The target was the bacterial large ribosomal subunit protein uL22.

Its sequence: MEVKAQLRYARITARKMRLVAGLCKGMPVEKASYQLRFSPKRGAKVMSGLLDSAVSNAKEKGGIDVDNLYVKNILVDTGPMLKRFIPRSQGRATPVLKRMCHVTMILDEAK

The starting nanobody, numbered sequentially along the chain: QVQLQESGGGLVQPGGSLRLSCAASGTTFKDDDLGWYRQAPGKERELVASIDDEDNIDYAESVEGRFTISRDNVKNTLYLQMNSLKPEDTAMYYCRDEDDDSWGQGTQVTVSS

In silico complex, binder last:
Amino acid sequence: MEVKAQLRYARITARKMRLVAGLCKGMPVEKASYQLRFSPKRGAKVMSGLLDSAVSNAKEKGGIDVDNLYVKNILVDTGPMLKRFIPRSQGRATPVLKRMCHVTMILDEAK
Amino acid sequence: QVQLQESGGGLVQPGGSLRLSCAASGTTFKDDDLGWYRQAPGKERELVASIDDEDNIDYAESVEGRFTISRDNVKNTLYLQMNSLKPEDTAMYYCRDEDDDSWGQGTQVTVSS
């Protein structure tokens, strides 16, 4: 039985988040949690929160052996660009465009 | 553990040049957004130059044309070449890795006759 969790509008590029996803795909949930915990990247902290949400969703559904869950897939889609203004000396603001992403994590029971 | 170590600061006369270096351990610069910041006495820390994971570069208006940011991913090192230095460039300069929110301890640059 598959269980999903989604995070929309993460303030990390899809490219960087896909690198983080490589720490998790195909792994048991416990190992994925370890991999994310020891990564220094901000994306790993964000992904760890998503993993926790996916596990909580599995517990809430019932009938799932949480100890037998693994990360079946992680789908990362490019999101919109976030416009942000930074102050400059002389009182002017300059727009700064930041890319975002949407992440869907899929857990499944191992056979 | 992530460690960023700046070096290359010092005392220099107006019009002079310095090259700052920031060496990283416990993290890799290759795919990260990086920046140089500075803080002068009585002022807030401000962004001086940034370079993203695709080598897009941005400079503060006050240093554009005088400073050059670059990196060497093989040496895991970020650089700031500072030319035509002015007294107002006097500050503590910090290296930052934006993707793991880590900072160096800073290197002092003093521009004075």

Every structure and outcome here was computed, and none was tested at the bench.

Swapping in Thr28Pro and Glu98Asp left the nanobody a weaker predicted binder. Its Thr28, in CDR1, had made a backbone hydrogen bond to the target's Lys41, while Glu98, in CDR3, had only grazed the target's Arg42. Proline restricts a backbone and may have disturbed that bond, but the mutant could not be placed reliably. The starting design remained the running best.

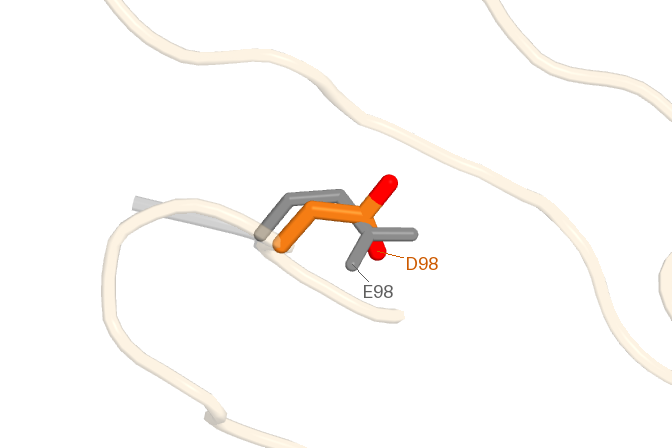
Glu98Asp laid onto the earlier pose, old side chain gray and new orange, with no target residue (blue in these close-ups) near enough to draw. Throughout, dashed lines are the polar contacts of just the one model drawn; the text counts only contacts that most of the models share.

The thing to know about Glu54Tyr with Asp99Trp is that the pair weakened the predicted interaction. Glu54, in CDR2, had no steady partner, but Asp99, in CDR3, had formed a salt bridge with the target's Lys16 and a backbone-to-backbone hydrogen bond with its Arg42. Bulky, neutral tryptophan cannot replace that charge, perhaps why no convincing pose emerged.

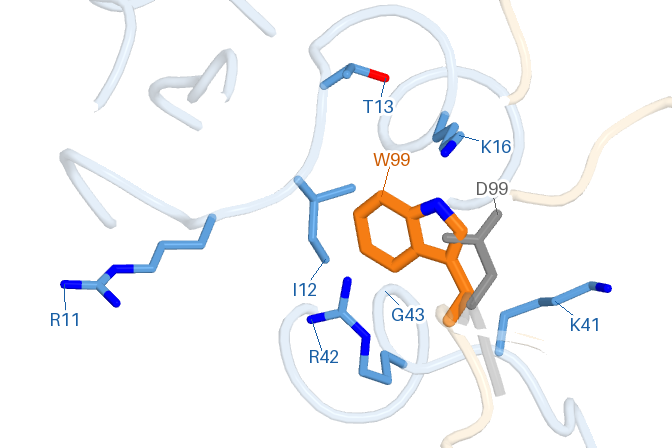
Asp99Trp on the earlier pose, with target residues including Lys16, Lys41 and Arg42.

It seemed that Thr28Asp, Leu34Met and Asp55Gly left predicted affinity lower. Of the three original residues, only Thr28 had held the target steadily, through its backbone bond to Lys41. An acid near a lysine might sound attractive, but this mutant's position was uncertain, and the contacts did not explain the loss.

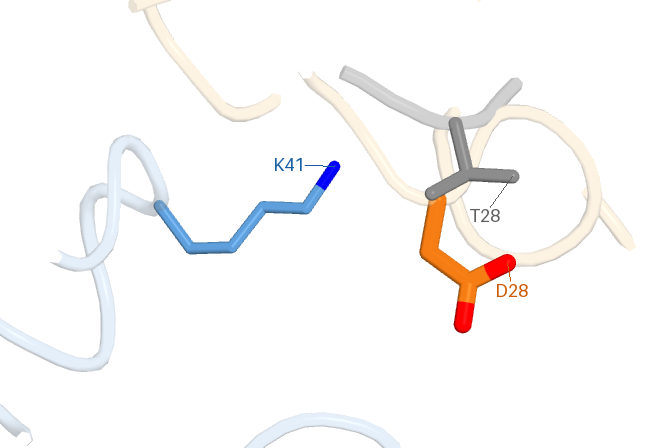
Thr28Asp on the earlier pose, beside the target's Lys41.

Leu34Met, Asn56Asp and Asp100Glu made the nanobody bind worse in the prediction. Leu34 and Asn56 had made no lasting contact, while Asp100, in CDR3, had rested against the target's Pro40. A longer acid presumably offered little to a nonpolar proline ring, though there was no dependable pose to check.

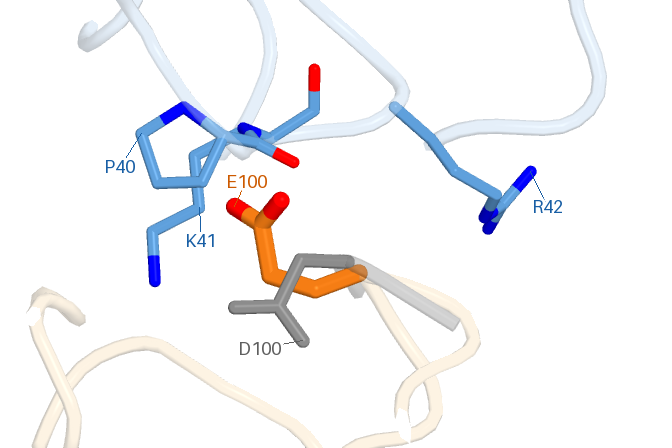
Asp100Glu on the earlier pose, near the target's Pro40, Lys41 and Arg42.

For predicted binding, Asp97Ile with Asp99Leu was harmful. Asp97 had only brushed the target's Lys41, whereas Asp99 had paired with its Lys16. Two CDR3 acids became hydrocarbons beside positive charges, a likely reason the mutant found no clear seat.

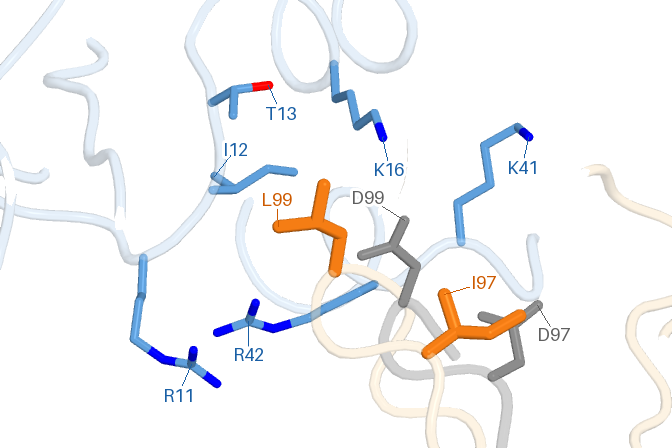
Asp99Leu and Asp97Ile, with target residues including Lys16, Lys41 and Arg42.

Swapping in Glu98Val, Asp100Val and Asp101Glu left the nanobody a far stronger predicted binder. Val98 skimmed the target's Arg42, much as glutamate had. Val100 lay against both Pro40 and Lys41 of the target, where aspartate had reached only the proline, and Glu101 gained a contact with Arg42. Valine plausibly suited the proline ring and lysine's hydrocarbon stem, while glutamate added reach. All three were carried forward in the new running best, their separate shares unknown.

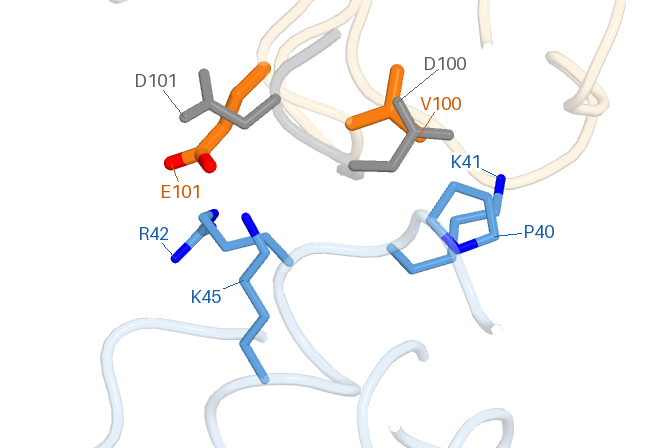
Asp100Val and Asp101Glu with the target's Pro40, Lys41, Arg42 and Lys45.

The thing to know about Thr27Ile with Asp99Val is that they greatly weakened the modelled interaction. Thr27, in CDR1, had hydrogen-bonded to the target's Lys41 at the start, but by now only grazed it and Pro40. Losing the salt bridge from Asp99 to the target's Lys16 seemed the likelier reason that the pose became unreliable.

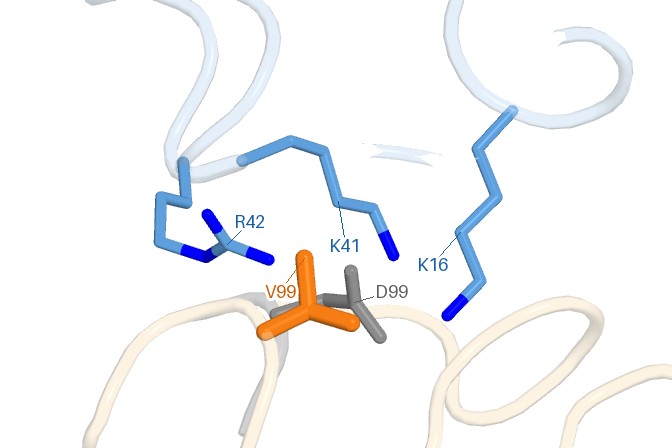
Asp99Val on the earlier pose, with the target's Lys16, Lys41 and Arg42.

It appeared that Gly26Arg, Asp33Leu and Val100Ala left predicted affinity much lower, with no settled pose. Asp33, in CDR1, had bridged the target's Lys16 and Lys98, which leucine cannot do. Alanine offered less surface to the target's Pro40 and Lys41, and arginine put bulk and positive charge where glycine had skimmed Pro40. Any of these could have contributed.

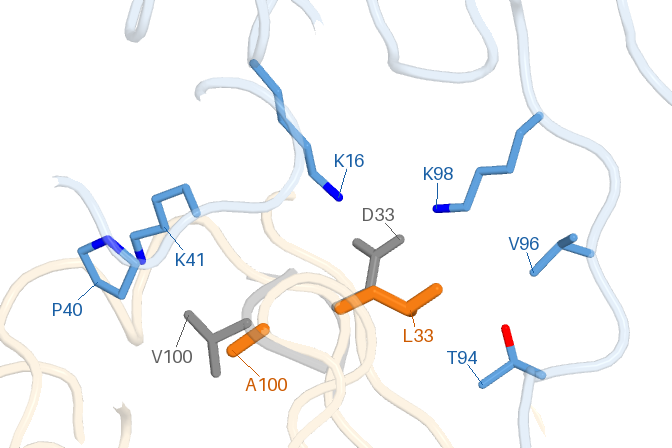
Asp33Leu and Val100Ala on the earlier pose, with target residues including Lys16, Pro40, Lys41 and Lys98.

Asp32Glu, Asp52Tyr and Asp53Glu made the nanobody bind much worse in the model. Asp32 in CDR1, and Asp52 and Asp53 in CDR2, had formed salt bridges with the target's Lys41, Lys98 and Arg15, respectively. Tyrosine removed a charge, while the glutamates kept theirs but carried it farther out. Length may therefore have mattered too, although the mutant could not be positioned with confidence.

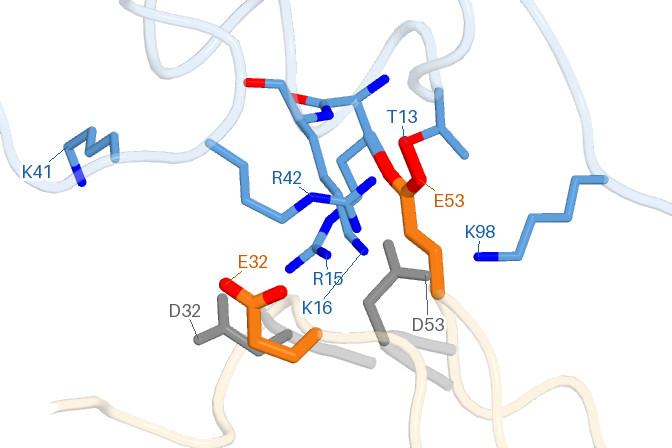
Asp53Glu and Asp32Glu, with target residues including Arg15, Lys16, Lys41 and Lys98.

For predicted binding, the combination of Asp31Arg, Asp32Ile and Asp99Tyr was very harmful. Asp31, in CDR1, had paired with the target's Arg15 and leaned on its Leu19, while Asp32 and Asp99 had paired with its Lys41 and Lys16. Reversing one charge and erasing the others probably explained why no credible pose remained.

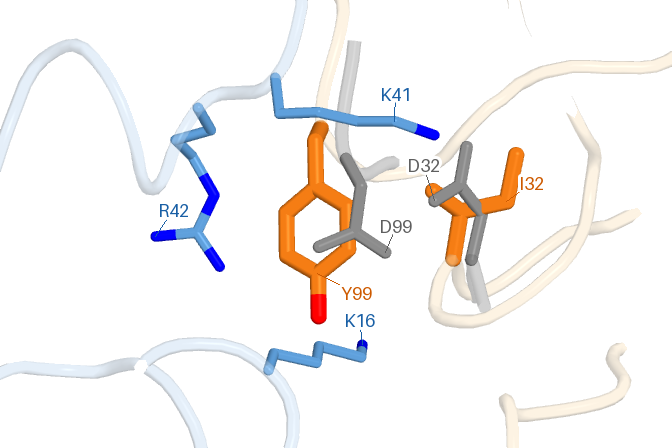
Asp99Tyr and Asp32Ile on the earlier pose, with the target's Lys16, Lys41 and Arg42.

Swapping in Glu54Arg and Val100Thr left the nanobody a stronger predicted binder. Threonine, shaped much like valine, kept the contacts with the target's Pro40 and Lys41. Arg54 lay against the target's Arg15, which glutamate had hardly reached, despite bringing like charges together. Arginines can stack their flat ends, and neighboring acids might have eased the repulsion, but neither substitution was tested alone. This mutant became the running best.

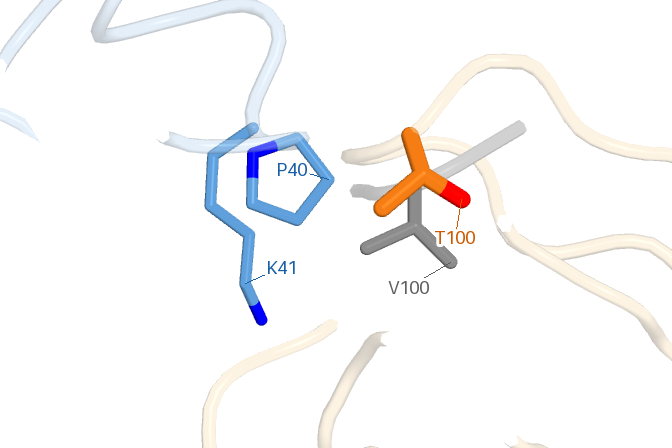
Val100Thr beside the target's Pro40 and Lys41.

The thing to know about Thr28Ile, Lys30Ser and Arg54Glu is that they sharply weakened the predicted interaction. Ile28 lost the backbone bond to the target's Lys41. Glu54 gave up arginine's packing against the target's Arg15, and Ser30, replacing a lysine with no steady partner, scarcely reached that residue. The nanobody's unchanged Asp31 also lost its salt bridge to Arg15, so the damage apparently spread beyond the substituted positions.

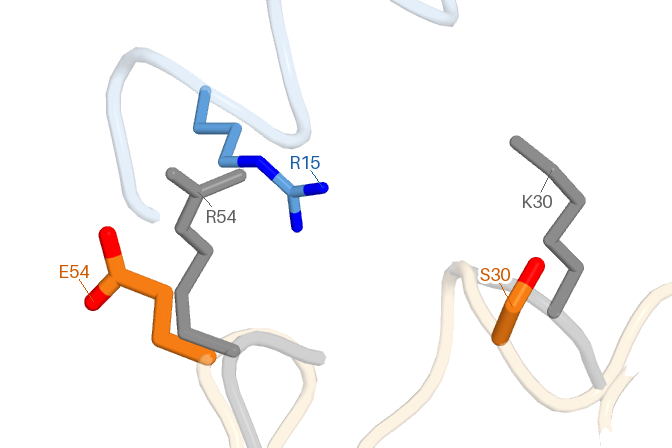
Arg54Glu and Lys30Ser near the target's Arg15.

It seemed that Gly26Gln, Asp53Glu and Glu101Trp left predicted affinity far lower, and the pose doubtful. In the running best, Glu101 lay along the target's Arg42 and formed a salt bridge with its Lys45, a bridge tryptophan cannot make. Lengthening Asp53 may also have upset its pairing with the target's Arg15, while Gly26 had been only marginally in contact.

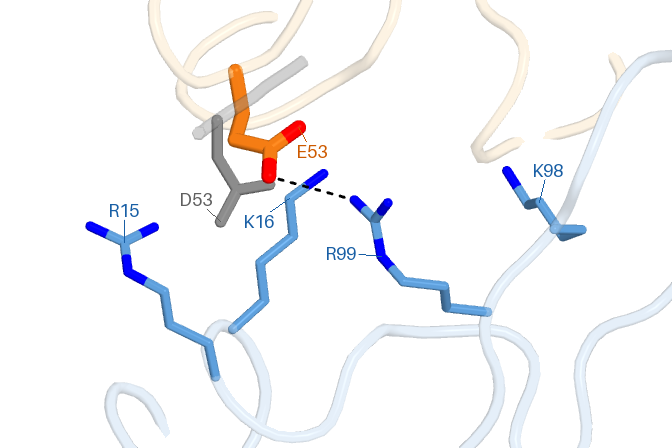
Asp53Glu with the target's Arg15, Lys16, Lys98 and Arg99.

Asp32Gln and Arg54Gln made the nanobody bind far worse, according to the prediction. Asp32 had both packed against the target's Lys41 and paired with its charge, and Arg54 had rested on its Arg15. Glutamine can hydrogen-bond but cannot form a salt bridge, which may be why the mutant had no well-defined pose.

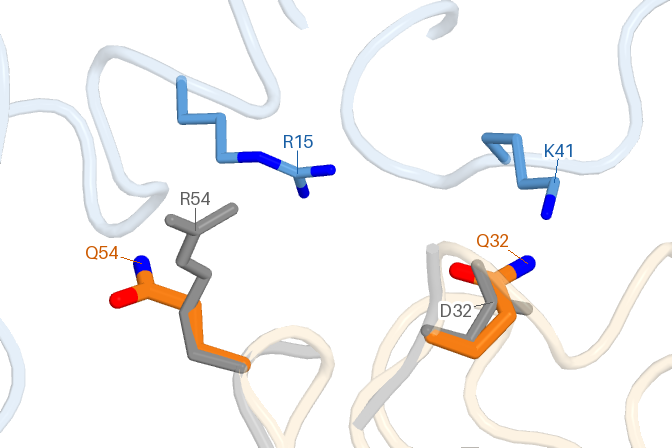
Arg54Gln and Asp32Gln on the earlier pose, with the target's Arg15 and Lys41.

For modelled binding, the set of Thr27Trp, Asp32Gln and Glu101Ser was severely harmful. It removed the acids that had paired with the target's Lys41 and Lys45, and put a large ring where Thr27 had just brushed the target's Pro40 and Lys41. Lost charge and crowding were both plausible causes, but the placement was too uncertain to tell.

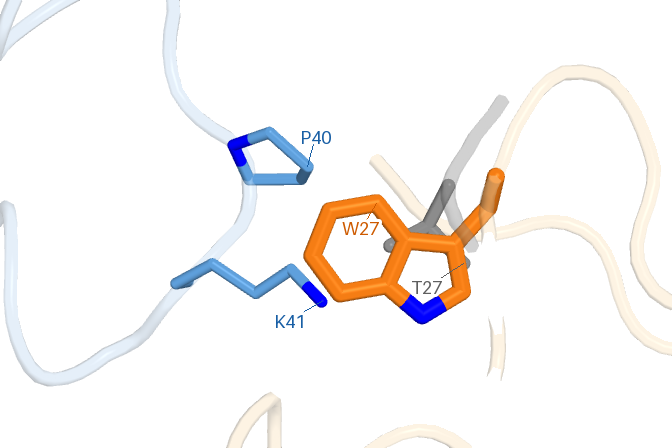
Thr27Trp on the earlier pose, beside the target's Pro40 and Lys41.

Swapping in Thr27Leu and Asp32Trp left the nanobody a much weaker predicted binder, without a trustworthy pose. Thr27 had touched the target only lightly, so suspicion fell on losing the salt bridge from Asp32 to the target's Lys41. Glutamate, isoleucine, glutamine and tryptophan had now all appeared at position 32 in poorer mutants, suggesting a need for a short acid.

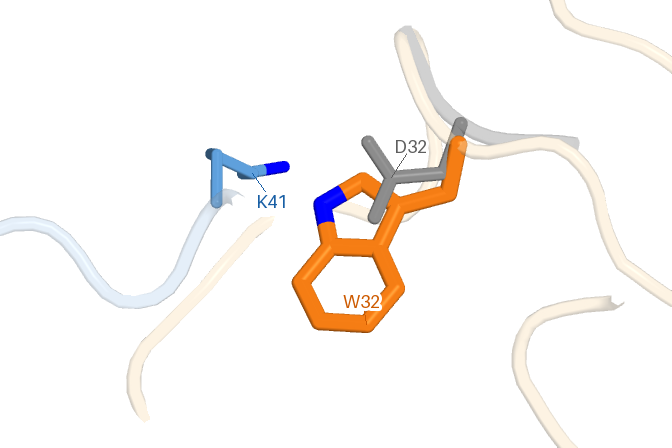
Asp32Trp on the earlier pose, beside the target's Lys41.

The thing to know about Val98Glu with Thr100Asp is that restoring these starting residues greatly weakened the predicted interaction. Position 98 still only grazed the target's Arg42, but Asp100 kept just the contact with Pro40 and lost Lys41. The nanobody's Glu101 also lost its bridge to the target's Lys45, and a new hydrogen bond from its Glu61 to the target's Ser89 did not compensate. Extra acids evidently did not suit this stretch of CDR3.

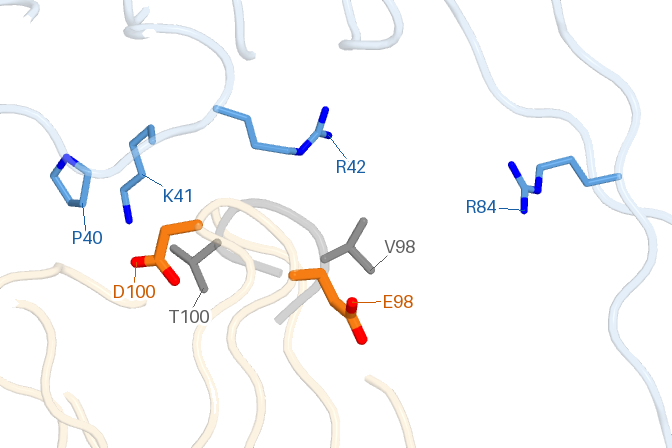
Thr100Asp and Val98Glu with the target's Pro40, Lys41, Arg42 and Arg84.

It appeared that Asp58Lys, Asp99Ala and Thr100Val left predicted affinity much lower. The nanobody took a different pose, in which Lys58, replacing a CDR2 residue with no steady contact, lay against the target's Tyr34. Positions 99 and 100 no longer held the target. Since valine had served at 100 before, the loss of Asp99's bridge to the target's Lys16 or the charge reversal at 58 seemed more likely responsible.

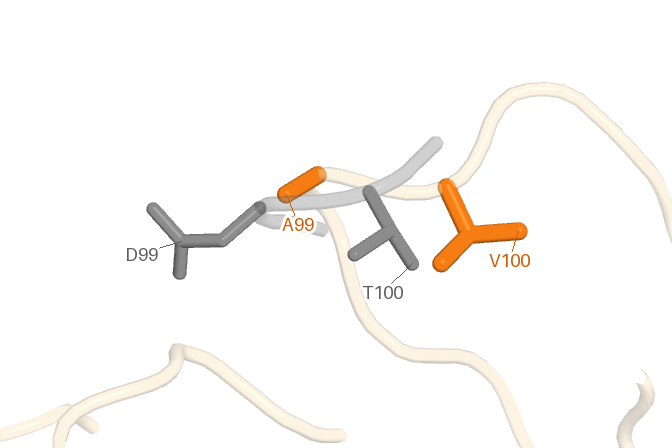
Asp99Ala and Thr100Val, with the old binder laid onto the new pose and no target residue near enough to draw.

Asp53Ser, Arg54Thr and Asp58Asn made the nanobody bind much worse in the prediction, and its location became unclear. Asp53 had paired with the target's Arg15 and touched its Lys16, Arg54 had packed against Arg15, and Asp58 had lacked a steady partner. Small neutral side chains at 53 and 54 probably offered neither the charge nor the reach to hold that arginine.

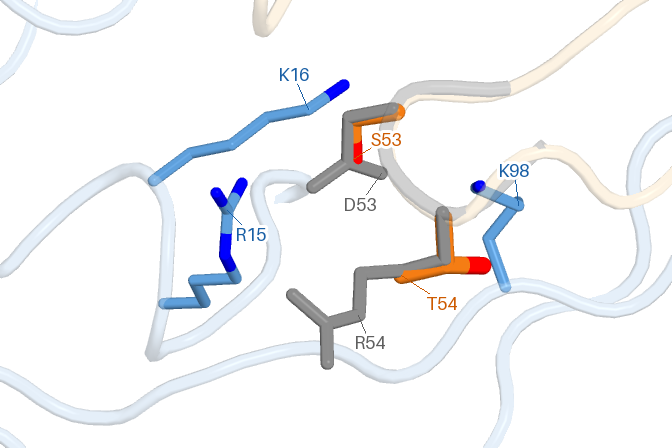
Asp53Ser and Arg54Thr on the earlier pose, with the target's Arg15, Lys16 and Lys98.

The best design overall therefore carried Glu54Arg, Glu98Val, Asp100Thr and Asp101Glu. It was predicted to bind far better than the starting nanobody, though its modelled interface was only moderately certain.

Its sequence: QVQLQESGGGLVQPGGSLRLSCAASGTTFKDDDLGWYRQAPGKERELVASIDDRDNIDYAESVEGRFTISRDNVKNTLYLQMNSLKPEDTAMYYCRDVDTESWGQGTQVTVSS

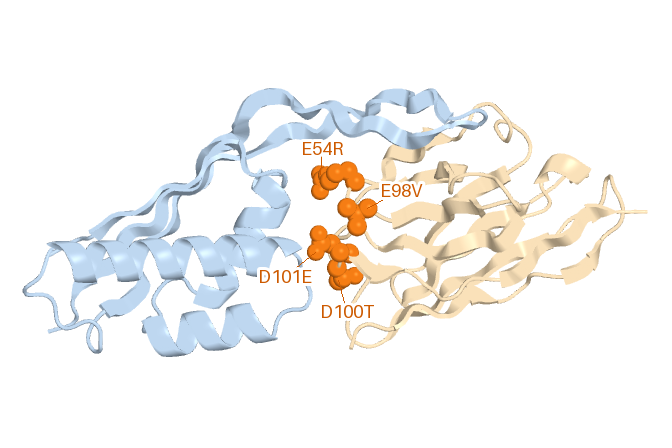
The final complex, with the target pale blue, the binder pale orange and the side chains that differ from the start as orange spheres.

What the predictions favored against this basic surface was well-placed negative charge. The nanobody's Asp31 and Asp53 met the target's Arg15, Asp33 and Asp99 met Lys16, Asp33 also reached Lys98, Asp32 met Lys41, and the longer Glu101 reached Lys45. Backbone hydrogen bonds, from the nanobody's Thr28 to Lys41 and from its Asp99 to Arg42, supported those pairs.

Elsewhere the predictions favored packing: a small, branched, uncharged threonine or valine at binder position 100, against the target's Pro40 and Lys41, with valine at 98. The framework's Val2 and Leu47 rested on the target's Pro40 and Ile86, and Arg54 was accommodated against the target's Arg15 despite its charge.

The changes to avoid were neutralizing or reversing the paired acids, especially Asp32 and Asp99, lengthening Asp32 or Asp53, replacing Thr28, and returning acids to 98 and 100 together. Because every mutant combined substitutions, these preferences remained inferences from computed patterns.